The site on the haem-NO-binding protein from Aquisalimonas posed a mixed chemical problem. Its helices presented many aromatic and aliphatic side chains, while histidines and charged residues lay among and around them. A binder had to cover the nonpolar surface without burying polar groups that lacked partners.

Target sequence: MIGLIQHTLLVLLEKEGGTALKQRILTDCGLDPETYFPIHQDFSDTECAALITAAAMNMRVDEQTLWGLYADHFLEEAKAIFPRFFELAPSARDFLLRQPTIHCAFGAGLRDPQAREQVRDKFQITEDGGDLIVRYRSHLQLCQLYGALAERVLRLYDQPGSVEELQCRHQGHEACTFHISFNRDTGKAAAQ

Starting design, a 64-residue minibinder with three helices: MSEEKKKRLIKEALQYFEEKFGDDEEKVIKKFKKLFPEYVDEDDDDEDVLEFAAGNFLLLNFFN

The two are predicted to dock like this:
């Protein structure tokens, strides 16, 4: 798991319940209360899963709700810091549809051949009329995050629609599958 | 501060590009201008291109 995931979680936790909440969750996971996650380094998947579980427990929400709060926080921060990513996409559909192409084009330059192959297999989108069918094969926790992010992208662009998970890796499927519907009444560029 | 956070993120993104791709800052700028002409153009200054590269690093790791 890339440290960006854990870093963003710790920032959210400190925002929601202060240093005390963050340090309690780190300690509950057997980590130093001053633990820092550099956003560019890799860390244990088991450790990341434990942090997510402990965070949801300490905040008294289910993990789906936690990922919703996380996605809200991340997108708010990303839009404030790097607005070009959102301003150049003419619609939520265009933003979401471009992500696998950008990911594959970028990942082709990775030094590690296994990392290149993982990037190519990880993320695919098929058009179904005006809708999108997303195949997402990554860490199990990231399927829930992807669903939460995609839903918030619809709201960011004032796009009526829905994100429905058709298949989940937790149910023994090889990948998570999402159906993203777009209502035809309105679609706007990112509002802010 | 947002500017301080942005500078830190660009620095860490450049560390990632060096470690995973072997690209120095100059190569990152040239690569992004070539690969993503819809998002960066030939007239963008280097800081704008690096901002896009760092933002792409963030989104790439979250949506994937």
């Amino acid at each position: 798991m890339i440290g960006l995931i854990q870093h963003t979680l710790l920032v959210l936790l400190e925002k929601e319940g202060g240093t005390a909440l963050k340090q309690r969750i780190l300690t509950d996971c057997g980590l130093d209360p001053e633990t820092y996650f550099p956003i560019h380094q890799d860390f244990s998947d088991t450790e990341c899963a434990a942090l997510i579980t402990a965070a949801a427990m300490n905040m008294r929400v289910d993990e789906q709700t936690l990922w919703g709060l996380y996605a809200d926080h991340f997108l708010e921060e990303a839009k404030a810091i790097f607005p070009r990513f959102f301003e150049l996409a003419p619609s939520a559909r265009d933003f979401l549809l471009r992500q696998p192409t950008i990911h594959c084009a970028f990942g082709a330059g990775l030094r590690d051949p296994q990392a290149r192959e993982q990037v190519r297999d990880k993320f695919q989108i098929t058009e179904d009329g005006g809708d999108l069918i997303v195949r997402y094969r990554s860490h199990l926790q990231l399927c829930q995050l992807y669903g939460a992010l995609a839903e918030r992208v619809l709201r960011l662009y004032d796009q009526p629609g829905s994100v429905e998970e058709l298949q989940c890796r937790h149910q023994g499927h090889e990948a998570c599958t999402f159906h993203i519907s777009f209502n035809r009444d309105t679609g706007k560029a990112a509002a802010q | 501060m947002s500017e301080e956070k942005k500078k830190r993120l660009i620095k860490e993104a450049l560390q990632y590009f060096e470690e995973k791709f072997g690209d120095d800052e100059e190569k990152v700028i040239k690569k992004f201008k070539k690969l993503f002409p819809e998002y960066v153009d030939e007239d963008d200054d280097d800081e704008d291109v690096l901002e896009f590269a760092a933002g792409n690093f963030l989104l790439l790791n979250f949506f994937n």

All structures and outcomes here were model predictions, and experiments might show otherwise. Each candidate was made from the best design so far and compared with it. Substitutions always refer to the binder.

## Candidate 1

Consider p.Asn56Tyr with p.Phe62Leu, which tended to leave predicted binding alone. In helix 3, Tyr56 packed against target Phe85, Ile102 and Phe106, which asparagine had only grazed. The smaller Leu62 lost target Leu4, Ile5, Thr8 and Leu145, so gain and loss may have cancelled. Neither substitution was kept.

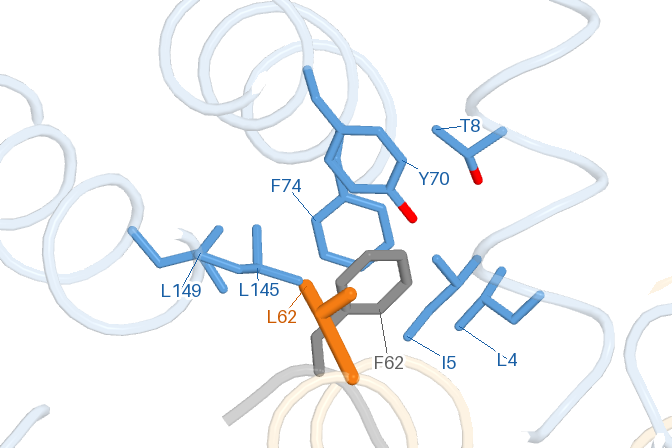
Close-up of p.Phe62Leu (old side chain gray, new orange) with target residues in blue, including Tyr70, Phe74 and Leu149. These views use one predicted model apiece and draw its polar contacts as dashes; some don't hold up in repeat predictions, and the text doesn't count them.

## Candidate 2

When p.Gly55Val and p.Asn56Phe were engineered into the binder, the target was predicted to find it a tighter partner. Both helix 3 positions had made only marginal contact. Val55 now rested on target Ile81 and Phe82, and Phe56 on target Phe82, Phe85, Ile102 and Phe106, plausibly burying more nonpolar surface. Both were carried forward.

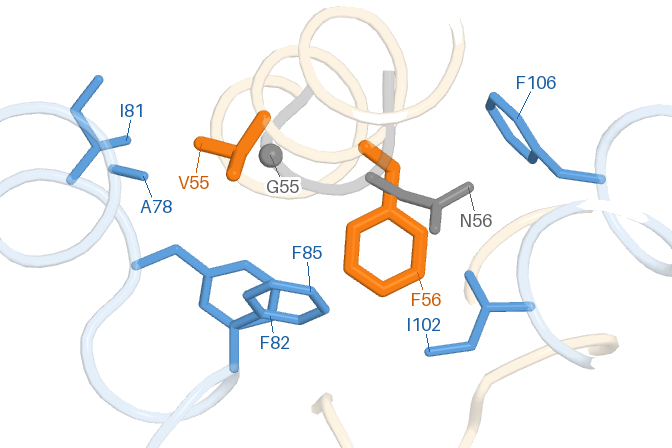
Substitutions p.Gly55Val and p.Asn56Phe with target Ile81, Phe82, Phe85, Ile102 and Phe106.

## Candidate 3

In essence, p.Phe21Gly, p.Lys31Pro and p.Phe57Leu pushed predicted binding sharply downward. Binder Phe21 had covered target Phe106, Gly109 and Leu110, and binder Phe57 had met target Ile2 and Ile39. The candidate could not be placed reliably, so its contacts were unknown. Losing both rings while putting glycine and proline into helices may have harmed packing and fold alike.

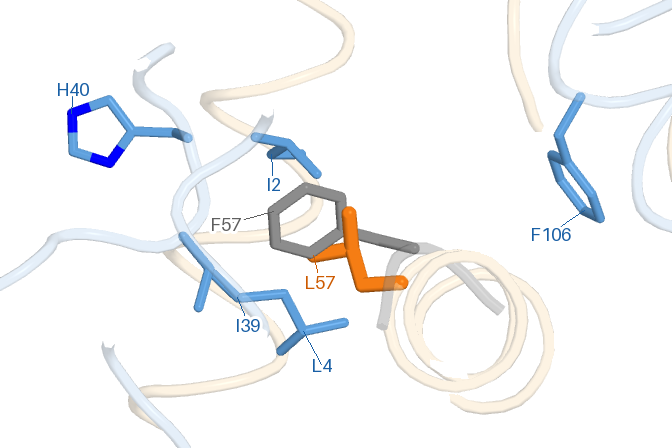
Substitution p.Phe57Leu with target Ile2, Ile39 and His40.

## Candidate 4

Put simply, p.Glu38His and p.Glu51Leu made the modelled binder stick far less tightly. Loop residue 38 remained at the fringe of target Leu88, while Leu51 in helix 3 firmed up a faint contact with target Ile81. Both substitutions removed negative charge, but the local contacts did not explain so large a decline.

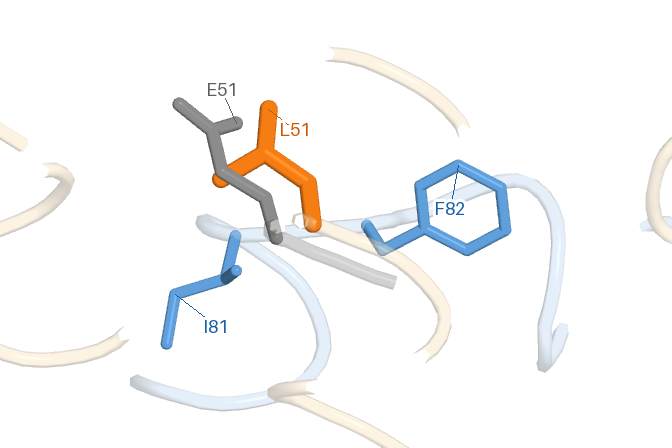
Substitution p.Glu51Leu with target Ile81 and Phe82.

## Candidate 5

Consider p.Asp41Ser with p.Phe62Ile, which left computed binding about the same. Loop residue 41 gave up its salt bridge to target Arg84, while binder Glu38 gained one to target Arg98, perhaps in compensation. Ile62 occupied much the same hydrophobic pocket as phenylalanine, trading target Leu4 for Leu149. Neither was retained.

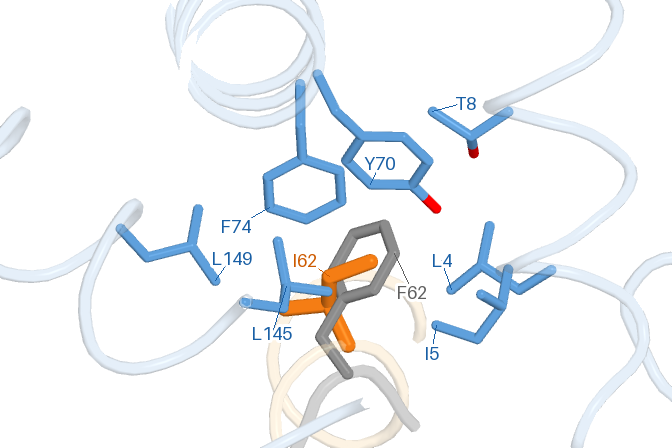
Substitution p.Phe62Ile with target Ile5, Tyr70, Phe74, Leu145 and Leu149.

## Candidate 6

With p.Glu12Met and p.Phe36Met built in, the binder was predicted to be a looser partner. Glu12 in helix 1 had hydrogen-bonded to target Tyr36 and the backbone of target Ile39, whereas methionine offered only packing. In the binder's loop, Met36 kept target Ile102 and Phe106 but lost Ala105. Either loss could have contributed.

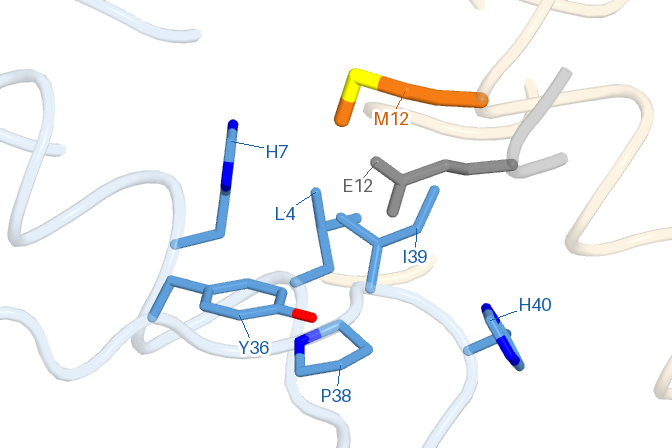
Substitution p.Glu12Met with target His7, Tyr36 and Ile39.

## Candidate 7

On balance, p.Lys20Glu and p.Phe52Trp moved predicted binding neither up nor down. The charge reversal in helix 1 removed a salt bridge to target Asp42 but spared the backbone hydrogen bond to target Arg111. Trp52 in helix 3 kept target Phe82 and added Arg84, possibly offsetting the loss. The best design so far stood.

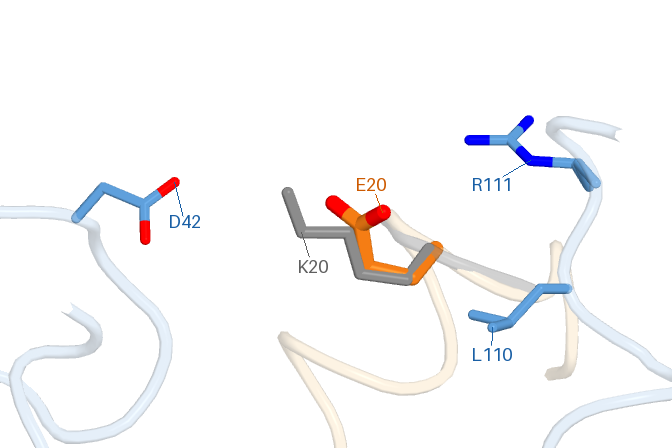
Substitution p.Lys20Glu with target Asp42, Leu110 and Arg111.

## Candidate 8

Put simply, p.Phe36Trp, p.Glu38Thr and p.Phe63Met loosened the binder's predicted hold. Phe63, at the end of helix 3, had lain against target Tyr146 and Leu149, whereas Met63 made only a backbone hydrogen bond to target Lys122. Binder Trp36 lost target Ile102, and binder Thr38 stayed peripheral. Reduced hydrophobic packing was a plausible cause.

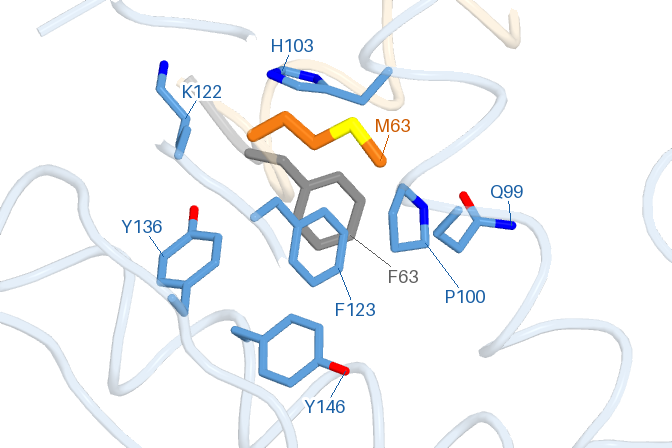
Substitution p.Phe63Met with target Lys122, Phe123 and Tyr146.

## Candidate 9

Consider p.Phe21Leu, p.Tyr39Met, p.Phe56Asn and p.Phe63His, which together tended to worsen predicted binding. On the binder, Leu21 lost target Phe106, Met39 lost a hydrogen bond to target Arg98, and Asn56 lost target Phe82. The more polar His63 left target Tyr146 and Leu149 for His103 and Phe123. No single loss could be blamed.

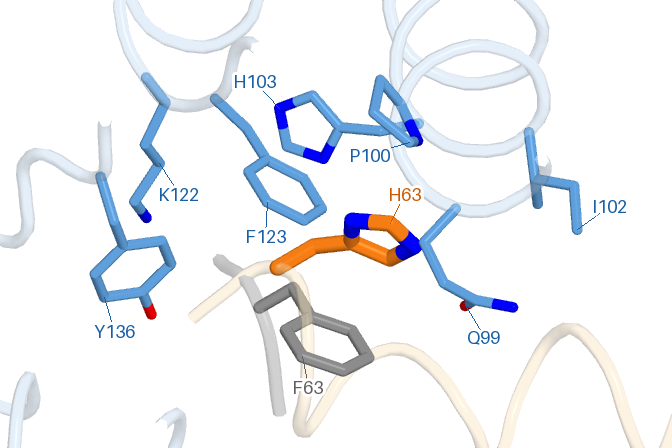
Substitution p.Phe63His with target His103 and Phe123.

## Candidate 10

Once p.Arg8Lys, p.Glu12Gln, p.Phe21Tyr and p.Leu58Tyr were introduced, the target was expected to find the binder a looser partner. In helix 1, Lys8 made no lasting contact, Gln12 lost the hydrogen bonds to target Tyr36 and Ile39, and Tyr21 packed as before. Binder Tyr58 additionally reached target Glu77, Ala78 and Ile81, but the lost polar contacts may have mattered more.

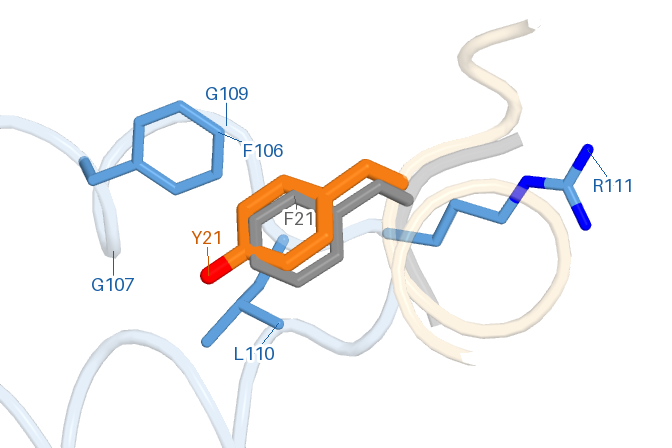
Substitution p.Phe21Tyr with target Phe106, Gly109 and Leu110.

## Candidate 11

In essence, p.Leu9Lys, p.Tyr16Trp, p.Glu51Arg and p.Leu58Met pushed predicted binding upward. Binder positions 9 and 51 had merely brushed target Ile81. Now Lys9 formed a salt bridge with target Glu77, and Arg51 hydrogen-bonded to the backbone of target Ile81 while lying against target Phe82. Long basic side chains may have suited this region by combining nonpolar stems with polar tips. Binder Met58 added target Ala78, while binder Trp16 kept target His40 but lost Ile2. All four were carried forward.

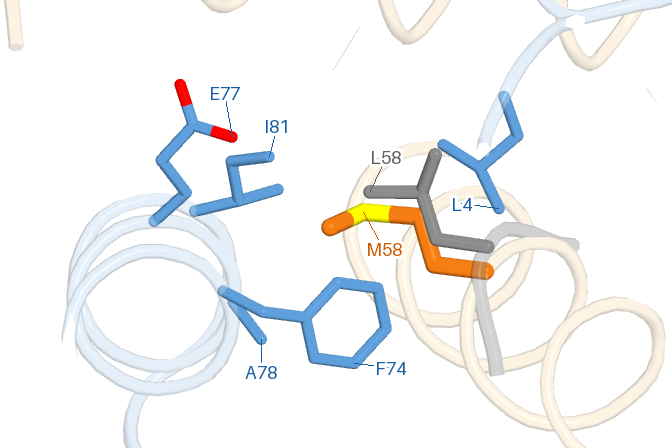
Substitution p.Leu58Met with target Leu4, Phe74 and Ala78.

## Candidate 12

Put simply, p.Asp44Glu and p.Phe62Ile made the modelled binder stick more tightly. Glu44 preserved the binder loop's salt bridge to target Arg84, while Ile62 gained target Leu4 and Phe74 and lost Tyr146. Because p.Phe62Ile had been part of a neutral pair in candidate 5, the gain may have depended on its companion or on the changed background. Both were kept.

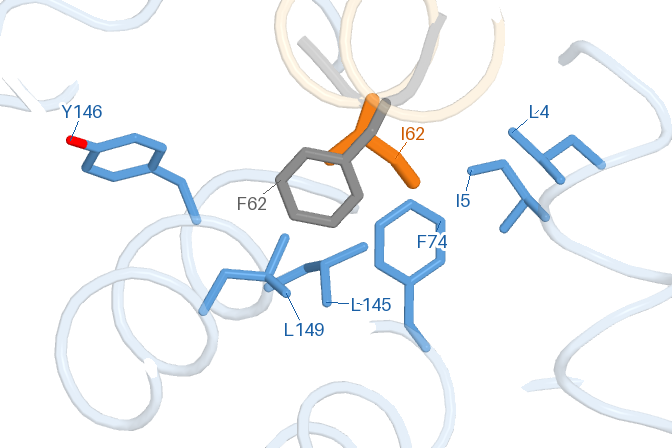
Substitution p.Phe62Ile with target Leu4, Phe74, Leu145 and Leu149.

## Candidate 13

Consider p.Asn61Thr, p.Phe63Tyr and p.Asn64Gln at the C-terminal end, which tended to worsen computed binding. Binder Thr61 added target Leu4, but Tyr63 lost target Gln99, Tyr146 and Leu149, and Gln64 lost hydrogen bonds to target His103 and Ser138. The added hydroxyl may have been hard to accommodate in a largely nonpolar pocket.

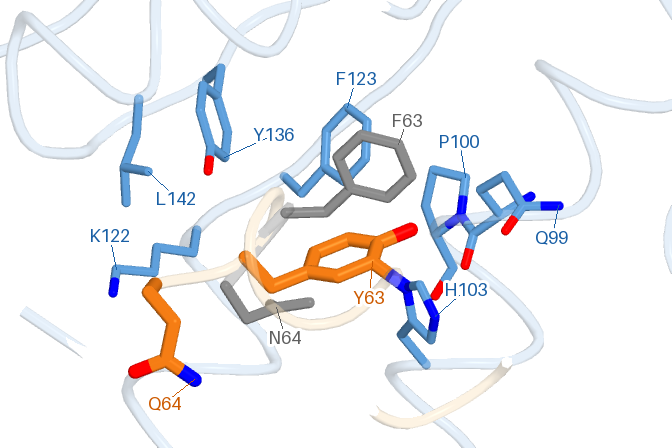
Substitutions p.Phe63Tyr and p.Asn64Gln with target Gln99, His103, Lys122 and Phe123.

## Candidate 14

When p.Asp23Leu, p.Phe32Met and p.Leu59Met were engineered in, the predicted result was a tighter partner. Loop residue 23, previously without steady contact, now met target Phe106, which Met32 in helix 2 still touched. Met59 in helix 3 kept target Phe74 and Phe85 and also reached Phe86. Fuller coverage of these rings probably helped, and all three were carried forward.

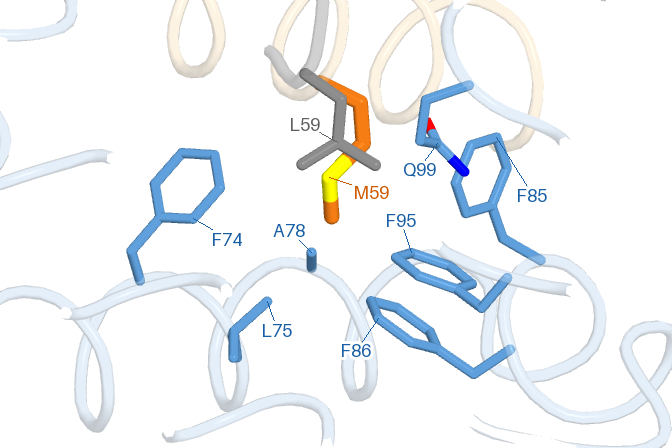
Substitution p.Leu59Met with target Phe74, Phe85 and Phe86.

## Candidate 15

Overall, p.Arg8Lys, p.Glu12Asp, p.Glu19Pro and p.Arg51Tyr drove predicted binding steeply downward. Binder Lys8 and the shorter Asp12 both lost hydrogen bonds to target Tyr36, Tyr51 lost the one to the backbone of target Ile81, and the binder shifted. Proline may also have distorted helix 1.

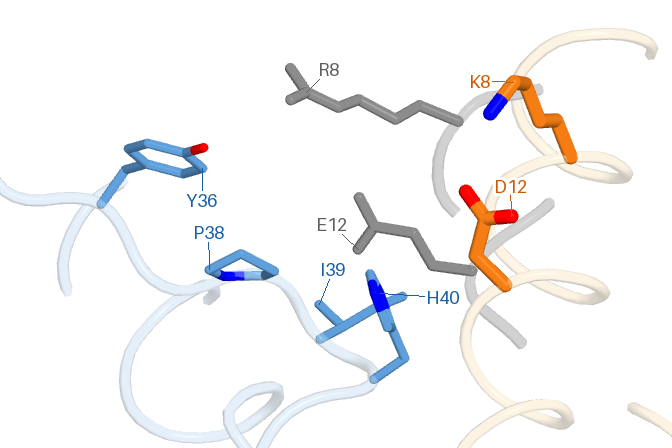
Substitutions p.Arg8Lys and p.Glu12Asp with target Tyr36, Pro38, Ile39 and His40.

## Candidate 16

Put plainly, p.Phe56Val, p.Met58Ile and p.Ile62Tyr greatly weakened the binder's predicted grip. It adopted a different pose, in which Val56 lost target His103 and Phe106, and Ile58 lost target Phe74 and Ala78. Tyr62 met target Ile2 instead of the pocket lined by target Tyr70, Leu145 and Leu149, which may have disfavored its hydroxyl.

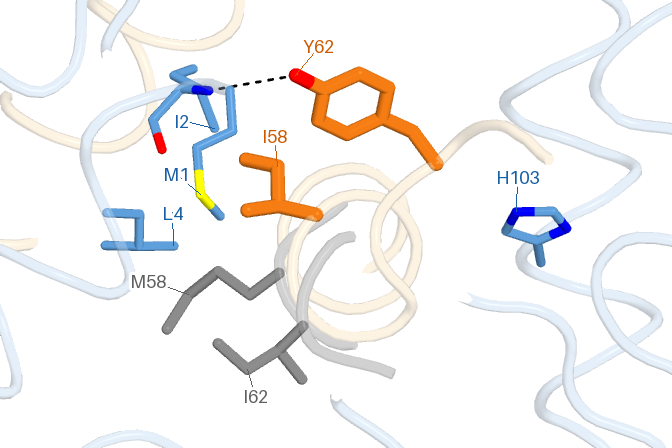
Substitutions p.Met58Ile and p.Ile62Tyr with target Ile2, Leu4 and His103, the old binder laid onto the new pose.

## Candidate 17

Consider p.Glu44Tyr with p.Phe63Tyr, which tended to worsen predicted binding. In a different pose, binder Tyr44 exchanged the salt bridge to target Arg84 for packing and a hydrogen bond to that residue's backbone. Tyr63 left the pocket at target Phe123, Tyr146 and Leu149 for target Ile2. As in candidate 13, tyrosine seemed a poor fit, although it was never tested alone.

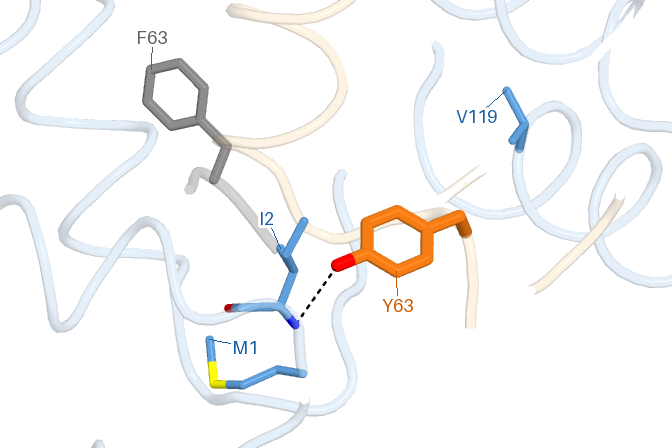
Substitution p.Phe63Tyr with target Met1, Ile2 and Val119, the old binder laid onto the new pose.

## Candidate 18

With p.Arg8Tyr, p.Phe36Tyr, p.Phe52Lys and p.Phe63Leu installed, the target was predicted to find the binder a much looser partner. Binder Tyr8 kept a hydrogen bond to target Tyr36, and the binder's own Tyr36 bonded to the target backbone at Ile102 and Phe106. However, Lys52 lost target Phe85, and Leu63 lost target Gln99, Phe123 and Leu149. The new hydrogen bonds apparently could not make up for the missing aromatic packing.

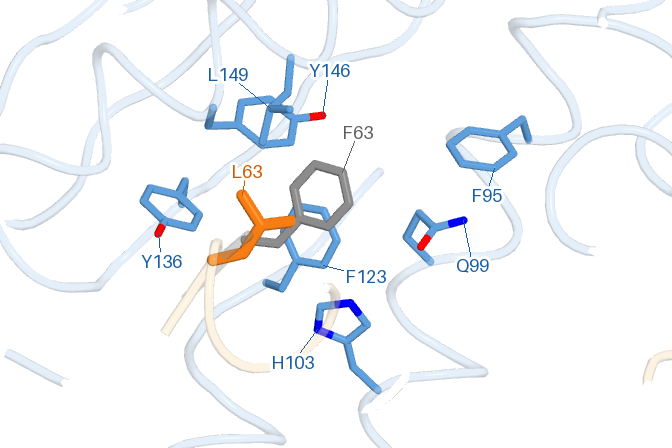
Substitution p.Phe63Leu with target His103, Phe123, Tyr146 and Leu149.

## The best design and what the predictions favored

Candidate 14 was the best design overall, with a confidently modelled interface and far better predicted binding than the start. It carried p.Leu9Lys, p.Tyr16Trp, p.Asp23Leu, p.Phe32Met, p.Asp44Glu, p.Glu51Arg, p.Gly55Val, p.Asn56Phe, p.Leu58Met, p.Leu59Met and p.Phe62Ile.

Final sequence: MSEEKKKRKIKEALQWFEEKFGLDEEKVIKKMKKLFPEYVDEDEDDEDVLRFAAVFFMMLNIFN

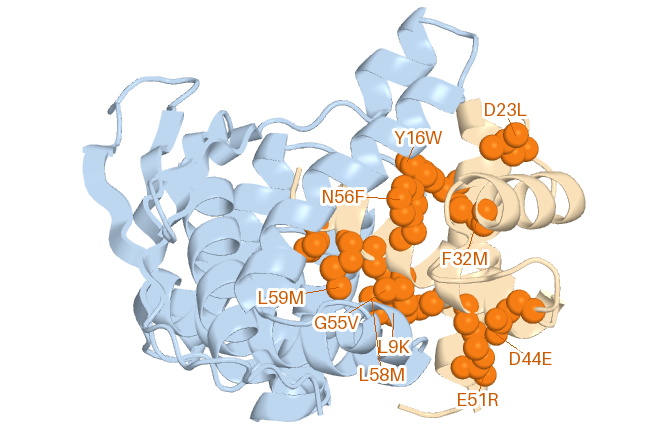
The whole final complex, with the target pale blue, the binder pale orange and side chains that differ from the start as orange spheres.

Because substitutions came in groups, preferences at single positions remained inferences. The predictions favored a hydrophobic helix 3 as the core of the interface. Its Val55 lay against target Ile81 and Phe82, its Phe56 against target Ile102 and Phe106, and its methionines at 58 and 59 against target Phe74. Binder position 62 accepted phenylalanine, leucine or isoleucine, while position 63 appeared to need phenylalanine against target Phe123, Tyr146 and Leu149. Nonpolar binder residues at 21, 23, 32 and 36 further covered target Phe106.

Around this core, the predictions favored polar side chains with specific partners. Binder Arg8 and Glu12 engaged target Tyr36, Lys9 paired with target Glu77, an acid at 44 paired with target Arg84, and Arg51 reached the backbone of target Ile81. They disfavored designs that replaced binder Glu12 or Phe63, even conservatively, as well as those that shrank Phe56, placed tyrosine at 62, or introduced glycine or proline into the helices.